A binder for this site on the Apple domain-containing protein of Rotaria sp. Silwood2 faces a mixed surface: a largely hydrophobic helix, bordered by a strand and loops that carry charges and exposed backbone. The problem is to cover the greasy side chains without leaving polar groups buried and unpaired.

Target sequence: MIMSSMIDVEFRCPNASCYPLAKISVSRLLYCQTACLAQERCRTINFHQSNNLCELFAEVPDNNDTILANTGTVLMTIIDGTRVPFD

Starting minibinder, 64 residues: MNMSIEDWEKLIEKMLEYAREKLKEKYGDVSEETVEKLVLTVASRTGGLIDFDEFKKIVDKILE

The two are predicted to dock like this:
């Protein structure tokens, strides 16, 4: 498993120094996932199914304060060790 | 990200098509979820974007 998922929740930044690395419009969750894997700092995404909004974050959820209920949104995080050099 | 979103999505669709074909050749019918996982596996190993020729080489090696 490369990324873990939680459905109907979204990642909330824990402080003012946390903000999205990027917000992009993509038609599928898969594209949001690949965008995160292509961004070396990305650890977490929100994908909002209602408007195809993909938000990338450098932080990970670490407690219930960083995870909010939001119907129709998928929260995914990169599993530790997922990014390894090929070769 | 340097590529347009549209160009990015087109590249990923080509990757999906290649992965689907190679998985079907080796294993027969496979779920679309399995195809997507292979594409994501390659992306995770390379740290992101690779060109399509590199993608094909890596898929071929994984499935040999």
């Amino acid at each position: 498993m490369i990324m873990s998922s939680m459905i109907d929740v979204e990642f909330r930044c824990p402080n003012a120094s946390c903000y999205p690395l990027a917000k992009i419009s993509v038609s599928r969750l898969l594209y949001c996932q690949t965008a995160c894997l292509a961004q070396e700092r990305c650890r977490t995404i929100n994908f909002h199914q209602s408007n195809n909004l993909c938000e990338l974050f450098a932080e990970v959820p670490d407690n219930n304060d960083t995870i909010l209920a939001n119907t129709g949104t998928v929260l995914m995080t990169i599993i530790d060790g997922t990014r390894v050099p090929f070769d | 990200m340097n590529m347009s979103i549209e160009d990015w999505e087109k590249l990923i669709e080509k990757m999906l098509e290649y992965a689907r074909e190679k998985l079907k050749e080796k294993y027969g019918d496979v779920s679309e979820e399995t195809v997507e996982k292979l594409v994501l596996t390659v992306a995770s190993r390379t740290g992101g974007l690779i060109d399509f020729d590199e993608f094909k080489k890596i898929v071929d090696k994984i499935l040999e």

All structures and binding outcomes here are computational predictions, and none has been measured. The parent is the best design at the time of each trial, and substitutions are always in the binder.

## Trial 1

Leucine 49 goes to methionine and isoleucine 58 to valine. Leu49, in a loop, grazes target Ala38, while Ile58, in helix 3, has no stable target contact. Versus the parent, the variant is predicted to bind about equally well. Neither new residue engages the target, which may explain the indifference. The parent stays.

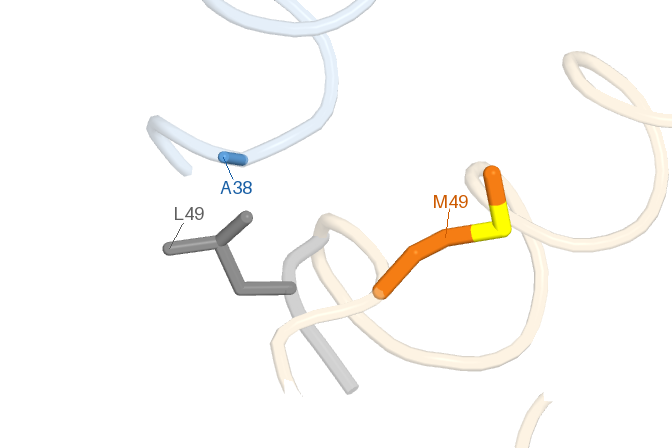
Leucine 49 to methionine near target Ala38, with the old side chain gray, the new one orange and the target blue. Throughout, dashed lines are the polar contacts of just the one model drawn; the description keeps to bonds found in a majority of the models.

## Trial 2

Glutamate 9 goes to glutamine and leucine 49 to glutamate. Glu9, in helix 1, hydrogen-bonds to the target's Ser27 backbone and rests against Tyr31; Leu49 grazes Ala38. I read the pair as a non-event for predicted binding, and it is not kept. Gln9 preserves those contacts and adds target Val26, while Glu49 finds no partner. An amide seems able to stand in for the carboxylate.

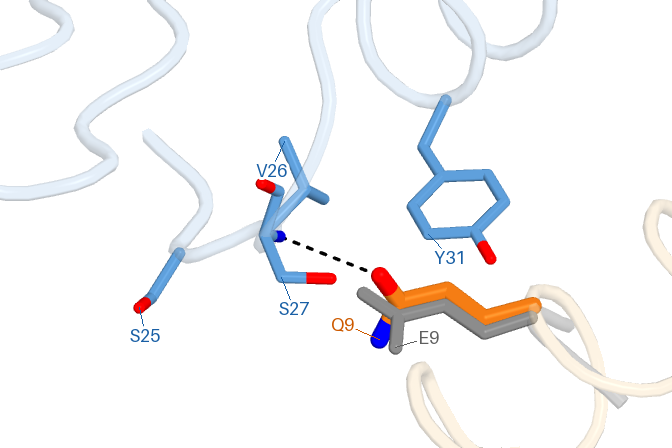
Glutamate 9 to glutamine, with target Ser25, Val26, Ser27 and Tyr31.

## Trial 3

Glutamate 13 goes to aspartate and serine 44 to alanine. Glu13, in helix 1, forms a salt bridge with target Arg28 and a hydrogen bond to Tyr31; Ser44, in helix 2, lies against target Thr82. Flagging this pair: predicted to bind far more tightly, it becomes the parent.

Asp13 keeps the Tyr31 bond but gives up the salt bridge. Ala44 meets target Ile2, and its backbone hydrogen-bonds to that of Val84. A small nonpolar residue may let helix 2 settle against the target loop, though the credit cannot be divided between the substitutions.

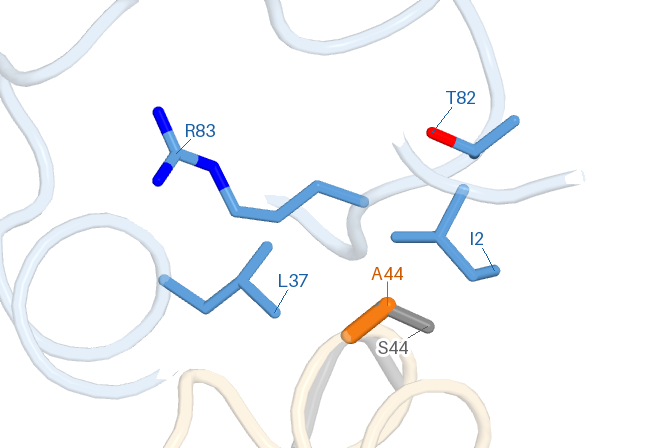
Serine 44 to alanine, with target Ile2, Leu37, Thr82 and Arg83.

## Trial 4

Leucine 16 goes to methionine and leucine 49 to lysine. Leu16, in helix 1, sits on target Leu30, and Leu49 now has no lasting contact. Following these substitutions, predicted binding is greatly enhanced, and both carry forward.

Met16 stays on Leu30, while Lys49 forms a salt bridge with target Asp87. Binder Trp8 gains a hydrogen bond to the backbone of target Tyr31 and Asp13 packs against that tyrosine, although binder Ala43 eases off target Leu37. The new charge pair is a plausible cause, but flexible methionine may also help seat helix 1.

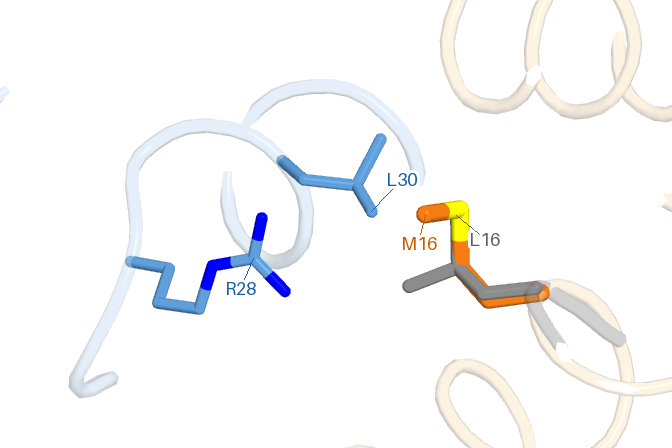
Leucine 16 to methionine, with target Arg28 and Leu30.

## Trial 5

Isoleucine 5 goes to valine, glutamate 9 to tyrosine and alanine 44 to histidine. On the target, Ile5 touches Ile24, Glu9 now bonds to both backbone and side chain of Ser27, and Ala44 meets Ile2 and Val84. Versus the parent, this is predicted to be a much weaker binder. The model cannot place it reliably, so contacts offer no explanation.

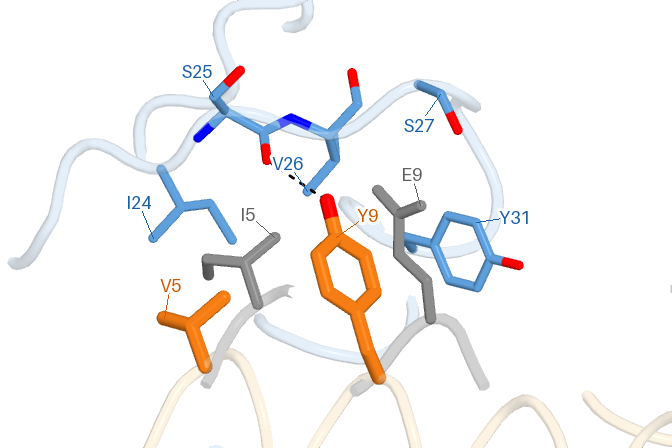
Glutamate 9 to tyrosine and isoleucine 5 to valine, with target Ile24 through Ser27 and Tyr31.

## Trial 6

Glutamate 9 goes to lysine and arginine 45 to lysine. Glu9 holds target Ser27, while Arg45, in helix 2, brushes Val84. I see a large loss for predicted binding. Lys9 bonds to the target's Ser25 backbone instead, and binder Trp8 and Ala44 lose their hydrogen bonds to the target. Lysine's side chain cannot accept a hydrogen bond, which may be what Ser27 requires.

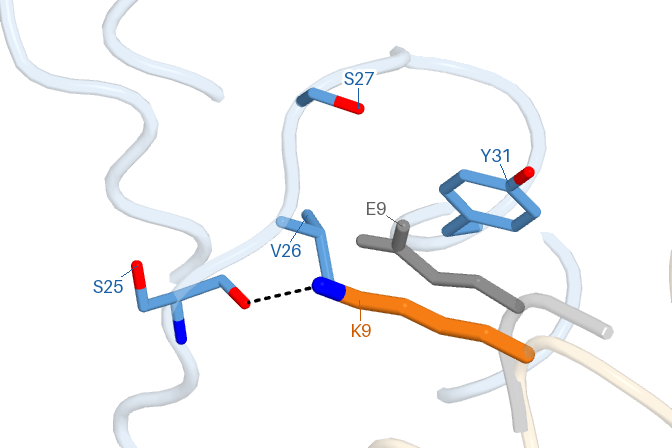
Glutamate 9 to lysine, with target Ser25, Val26, Ser27 and Tyr31.

## Trial 7

Glutamate 9 goes to tyrosine, threonine 41 to tyrosine and glycine 48 to lysine. On the target, Glu9 bonds to Ser27, Thr41 skims Ile2, and Gly48 skims Ala38 and Phe86. Flagging this set as far looser than the parent in the model. Tyr41 packs against target Ile2 and Lys48 remains peripheral. Tyr9 trades Ser27 for Ser25, while binder Ile5 loses its packing and Trp8 its hydrogen bonds, suggesting a poorly seated helix 1.

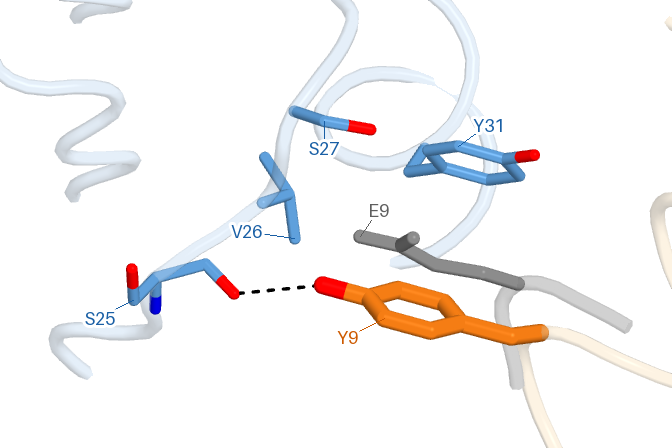
Glutamate 9 to tyrosine, with target Ser25, Val26, Ser27 and Tyr31.

## Trial 8

Leucine 40 goes to phenylalanine, alanine 43 to glycine and arginine 45 to tyrosine. Leu40 lies against target Leu30 and Gln33; the others lightly touch Leu37 and Val84, respectively. Following these substitutions, computed binding is sharply reduced. No dependable pose emerges. Phenylalanine might crowd the interface and glycine might destabilize helix 2, but both ideas are conjecture.

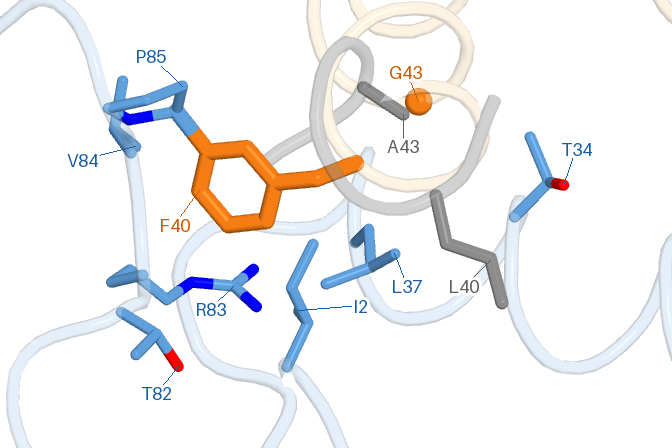
Leucine 40 to phenylalanine and alanine 43 to glycine, with target Ile2, Thr34, Leu37 and Thr82 through Pro85.

## Trial 9

Glutamate 36 goes to glutamine, alanine 44 to leucine and lysine 49 to arginine. Glu36, in helix 2, pairs with target Arg28, Ala44 bonds to Val84, and Lys49 pairs with Asp87. Versus the parent, the variant is expected to bind far more weakly. The salt bridges and backbone bond disappear, although Leu44 touches target Ile2, Thr82 and Arg83. Extra packing apparently cannot repay the lost polar interactions.

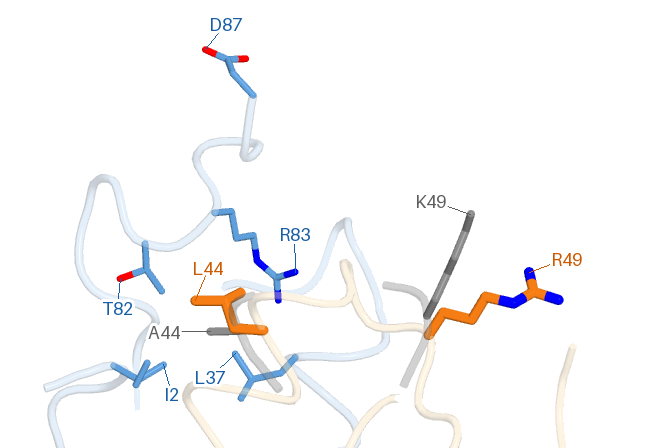
Alanine 44 to leucine and lysine 49 to arginine, with target Ile2, Leu37, Thr82, Arg83 and Asp87.

## Trial 10

Glutamate 9 goes to arginine and arginine 45 to methionine. Glu9 engages target Ser27 and Tyr31, and Arg45 brushes Val84. The way I see it, this is a heavy loss for predicted binding. Met45 still brushes Val84, but Arg9 retains only the Tyr31 packing, and binder Trp8 and Ala44 lose their bonds to target backbone. Releasing Ser27 may unsettle the wider interface.

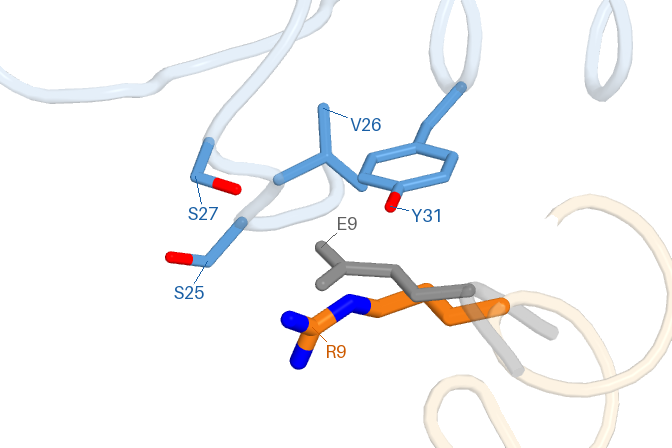
Glutamate 9 to arginine, with target Ser25, Val26, Ser27 and Tyr31.

## Trial 11

Glutamate 9 goes to lysine and glutamate 36 to aspartate. Glu9 bonds to target Ser27, while Glu36 contacts Arg28 and Leu30. Flagging the pair: expected to bind much more loosely than the parent. Asp36 preserves its contacts, including the salt bridge. Lys9 moves to target Ser25 and binder Trp8 loses its hydrogen bonds, so position 9 is the likelier culprit.

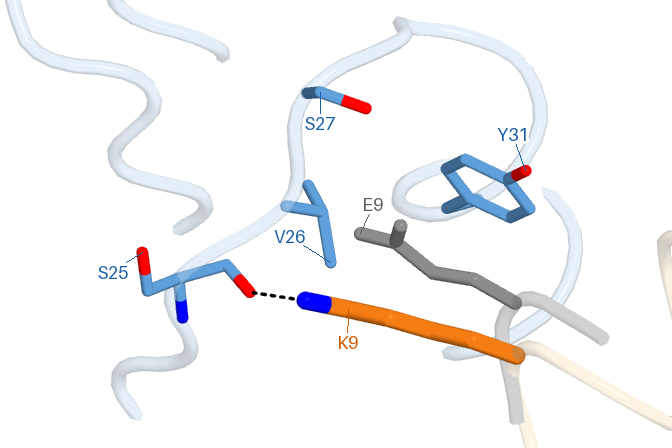
Glutamate 9 to lysine, with target Ser25, Val26, Ser27 and Tyr31.

## Trial 12

Isoleucine 5 goes to leucine and glutamate 9 to tyrosine. Ile5 rests on target Ile24, and Glu9 holds Ser27. Following these substitutions, modelled binding falls steeply. Leu5 loses Ile24, and Tyr9 bonds to target Ser25 while lying against Val26 and Tyr31. The ring seems a poor exchange for the Ser27 bonds, though leucine's different branching may also cost something.

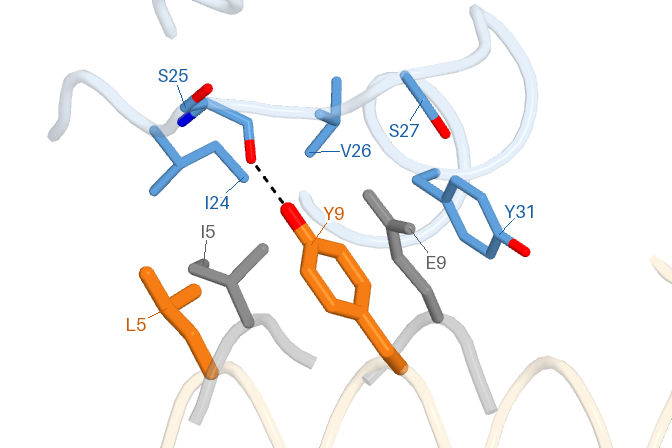
Glutamate 9 to tyrosine and isoleucine 5 to leucine, with target Ile24 through Ser27 and Tyr31.

## Trial 13

Glutamate 9 goes to leucine and arginine 45 to isoleucine. Glu9 bonds to target Ser27, and Arg45 grazes Val84. Versus the parent, this is computed to be much the weaker binder. Leu9 covers target Val26 and Tyr31, Ile45 loses touch, and binder Trp8 and Ala44 shed their hydrogen bonds. Hydrophobic contact alone appears insufficient at position 9.

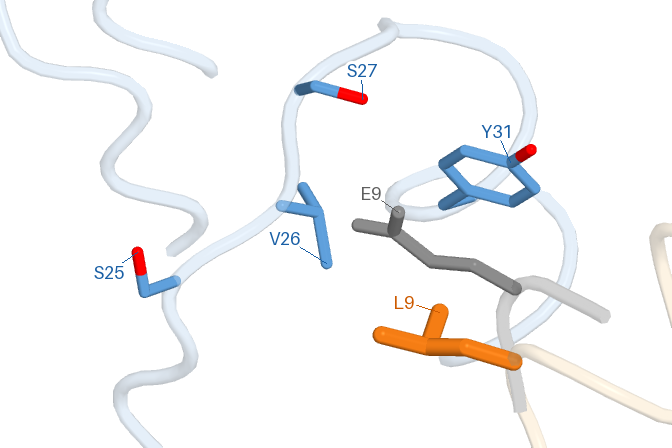
Glutamate 9 to leucine, with target Ser25, Val26, Ser27 and Tyr31.

## Trial 14

Glutamate 9 goes to glycine and arginine 45 to phenylalanine. Glu9 contacts target Ser27 and Tyr31, while Arg45 just reaches Val84. I read this as a major loss for predicted binding. The pose is too uncertain to interpret, though glycine removes the side chain that bonds to Ser27 and may weaken helix 1.

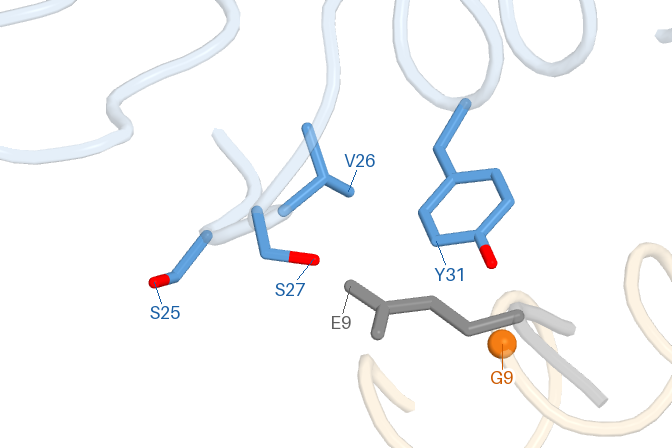
Glutamate 9 to glycine, with target Ser25, Val26, Ser27 and Tyr31.

## Trial 15

Isoleucine 5 goes to valine and tryptophan 8 to leucine. Ile5 touches target Ile24. Trp8 covers target Thr34, Ala35 and Ala38 and hydrogen-bonds to Thr34 and the Tyr31 backbone. Flagging this pair as far looser in the prediction. Val5 keeps Ile24, but Leu8 only grazes Ala35 and the binder shifts. Leucine probably lacks both the breadth and the hydrogen-bond donor needed here.

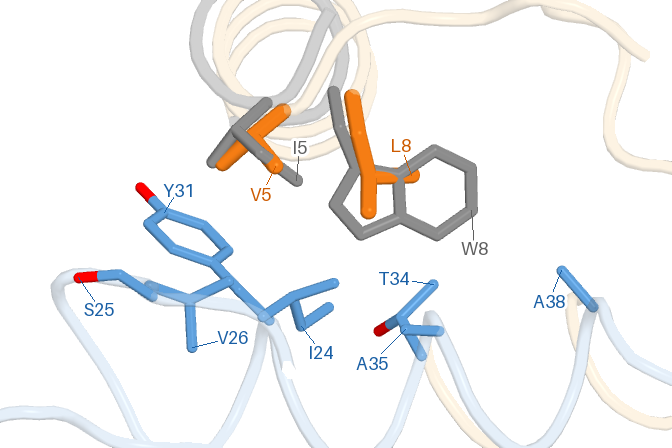
Tryptophan 8 to leucine and isoleucine 5 to valine, with target residues including Ile24, Tyr31, Thr34, Ala35 and Ala38.

## Trial 16

Methionine 1 goes to leucine and tryptophan 8 to valine. Met1 skims target Ala35, while Trp8 spreads over the target helix. Following these substitutions, predicted binding is strongly reduced. Both new residues make only glancing contacts, the binder moves, and its Ile12 and Asp13 lose packing against target Leu30 and Tyr31. This again suggests that the indole anchors helix 1.

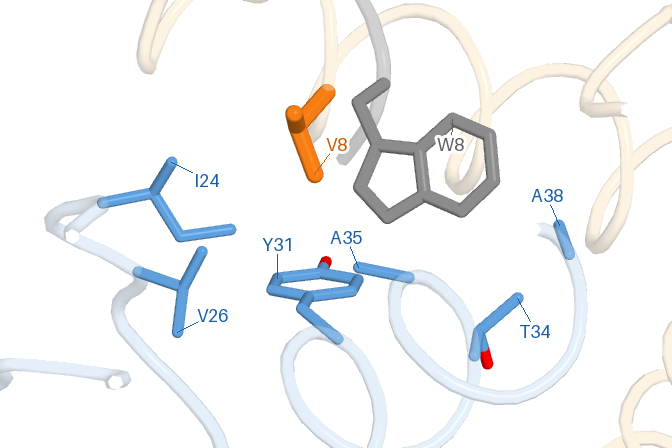
Tryptophan 8 to valine, with target Ile24, Val26, Tyr31, Thr34, Ala35 and Ala38.

## Trial 17

Leucine 40 goes to alanine and lysine 49 to isoleucine. Leu40 contacts target Leu30 and Gln33, and Lys49 pairs with Asp87. Versus the parent, the variant is predicted to be far weaker. Without a trustworthy pose, I can only infer that removing hydrophobic bulk, the charge, or both is costly.

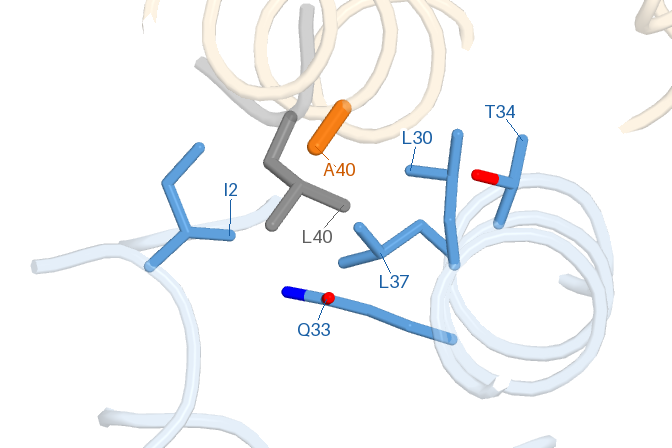
Leucine 40 to alanine, with target Ile2, Leu30, Gln33, Thr34 and Leu37.

## Trial 18

Alanine 43 goes to isoleucine, arginine 45 to glutamine and phenylalanine 52 to leucine. Ala43 just reaches target Leu37, Arg45 brushes Val84, and Phe52, in helix 3, has no stable target contact. I see a gain for predicted binding, and all three are kept. Ile43 packs against target Thr34 and Leu37, while contacts at 45 and 52 are unchanged. Better filling beside the target helix is the likely reason, although no variant isolates it.

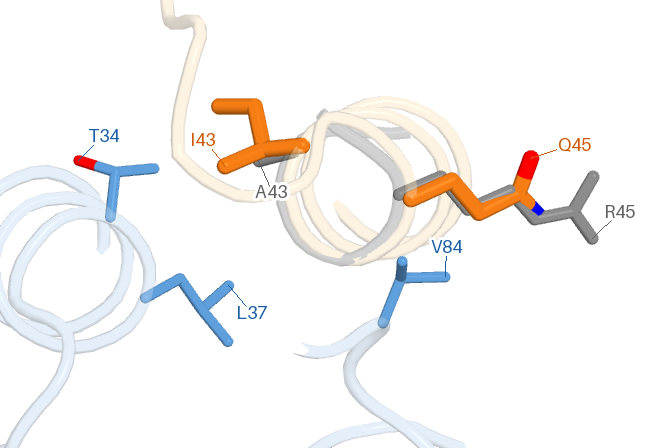
Alanine 43 to isoleucine and arginine 45 to glutamine, with target Thr34, Leu37 and Val84.

## What the target wants

The best design combines the substitutions of trials 3, 4 and 18. Its interface is confidently modelled, and it is predicted to bind far better than the start.

Final sequence: MNMSIEDWEKLIDKMMEYAREKLKEKYGDVSEETVEKLVLTVIAQTGGKIDLDEFKKIVDKILE

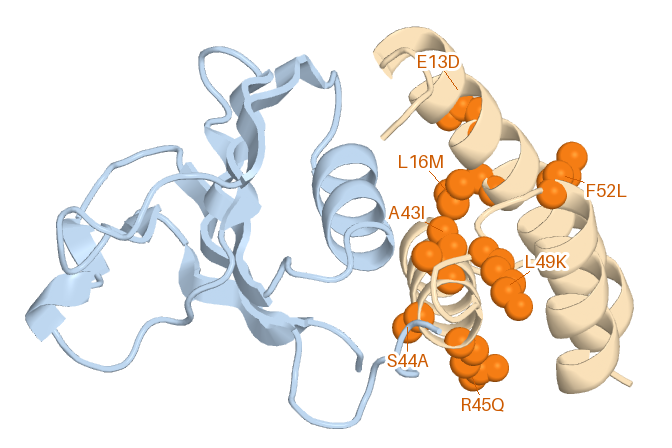
The final complex, with the target pale blue, the binder pale orange and side chains that differ from the start as orange spheres.

The predictions favor a hydrophobic cover for the target helix from Leu30 to Ala38, supplied by binder Trp8, Ile12, Met16, Leu40, Ile43 and Ile50, with Ile5 extending it to target Ile24. Around this they favor specific polar partners: a hydrogen-bond acceptor at 9 for target Ser27 (glutamate, or glutamine in the starting background), aspartate at 13 for Tyr31, an acid at 36 for Arg28, and lysine at 49 for Asp87. Alanine at 44 appears to suit a close backbone approach to target Val84.

Because substitutions come in groups, each preference remains an inference. The predictions argue against smaller aliphatic residues at 8; basic, aromatic or aliphatic residues or glycine at 9; alanine or phenylalanine at 40; bulk at 44; and giving up the salt bridges at 36 and 49.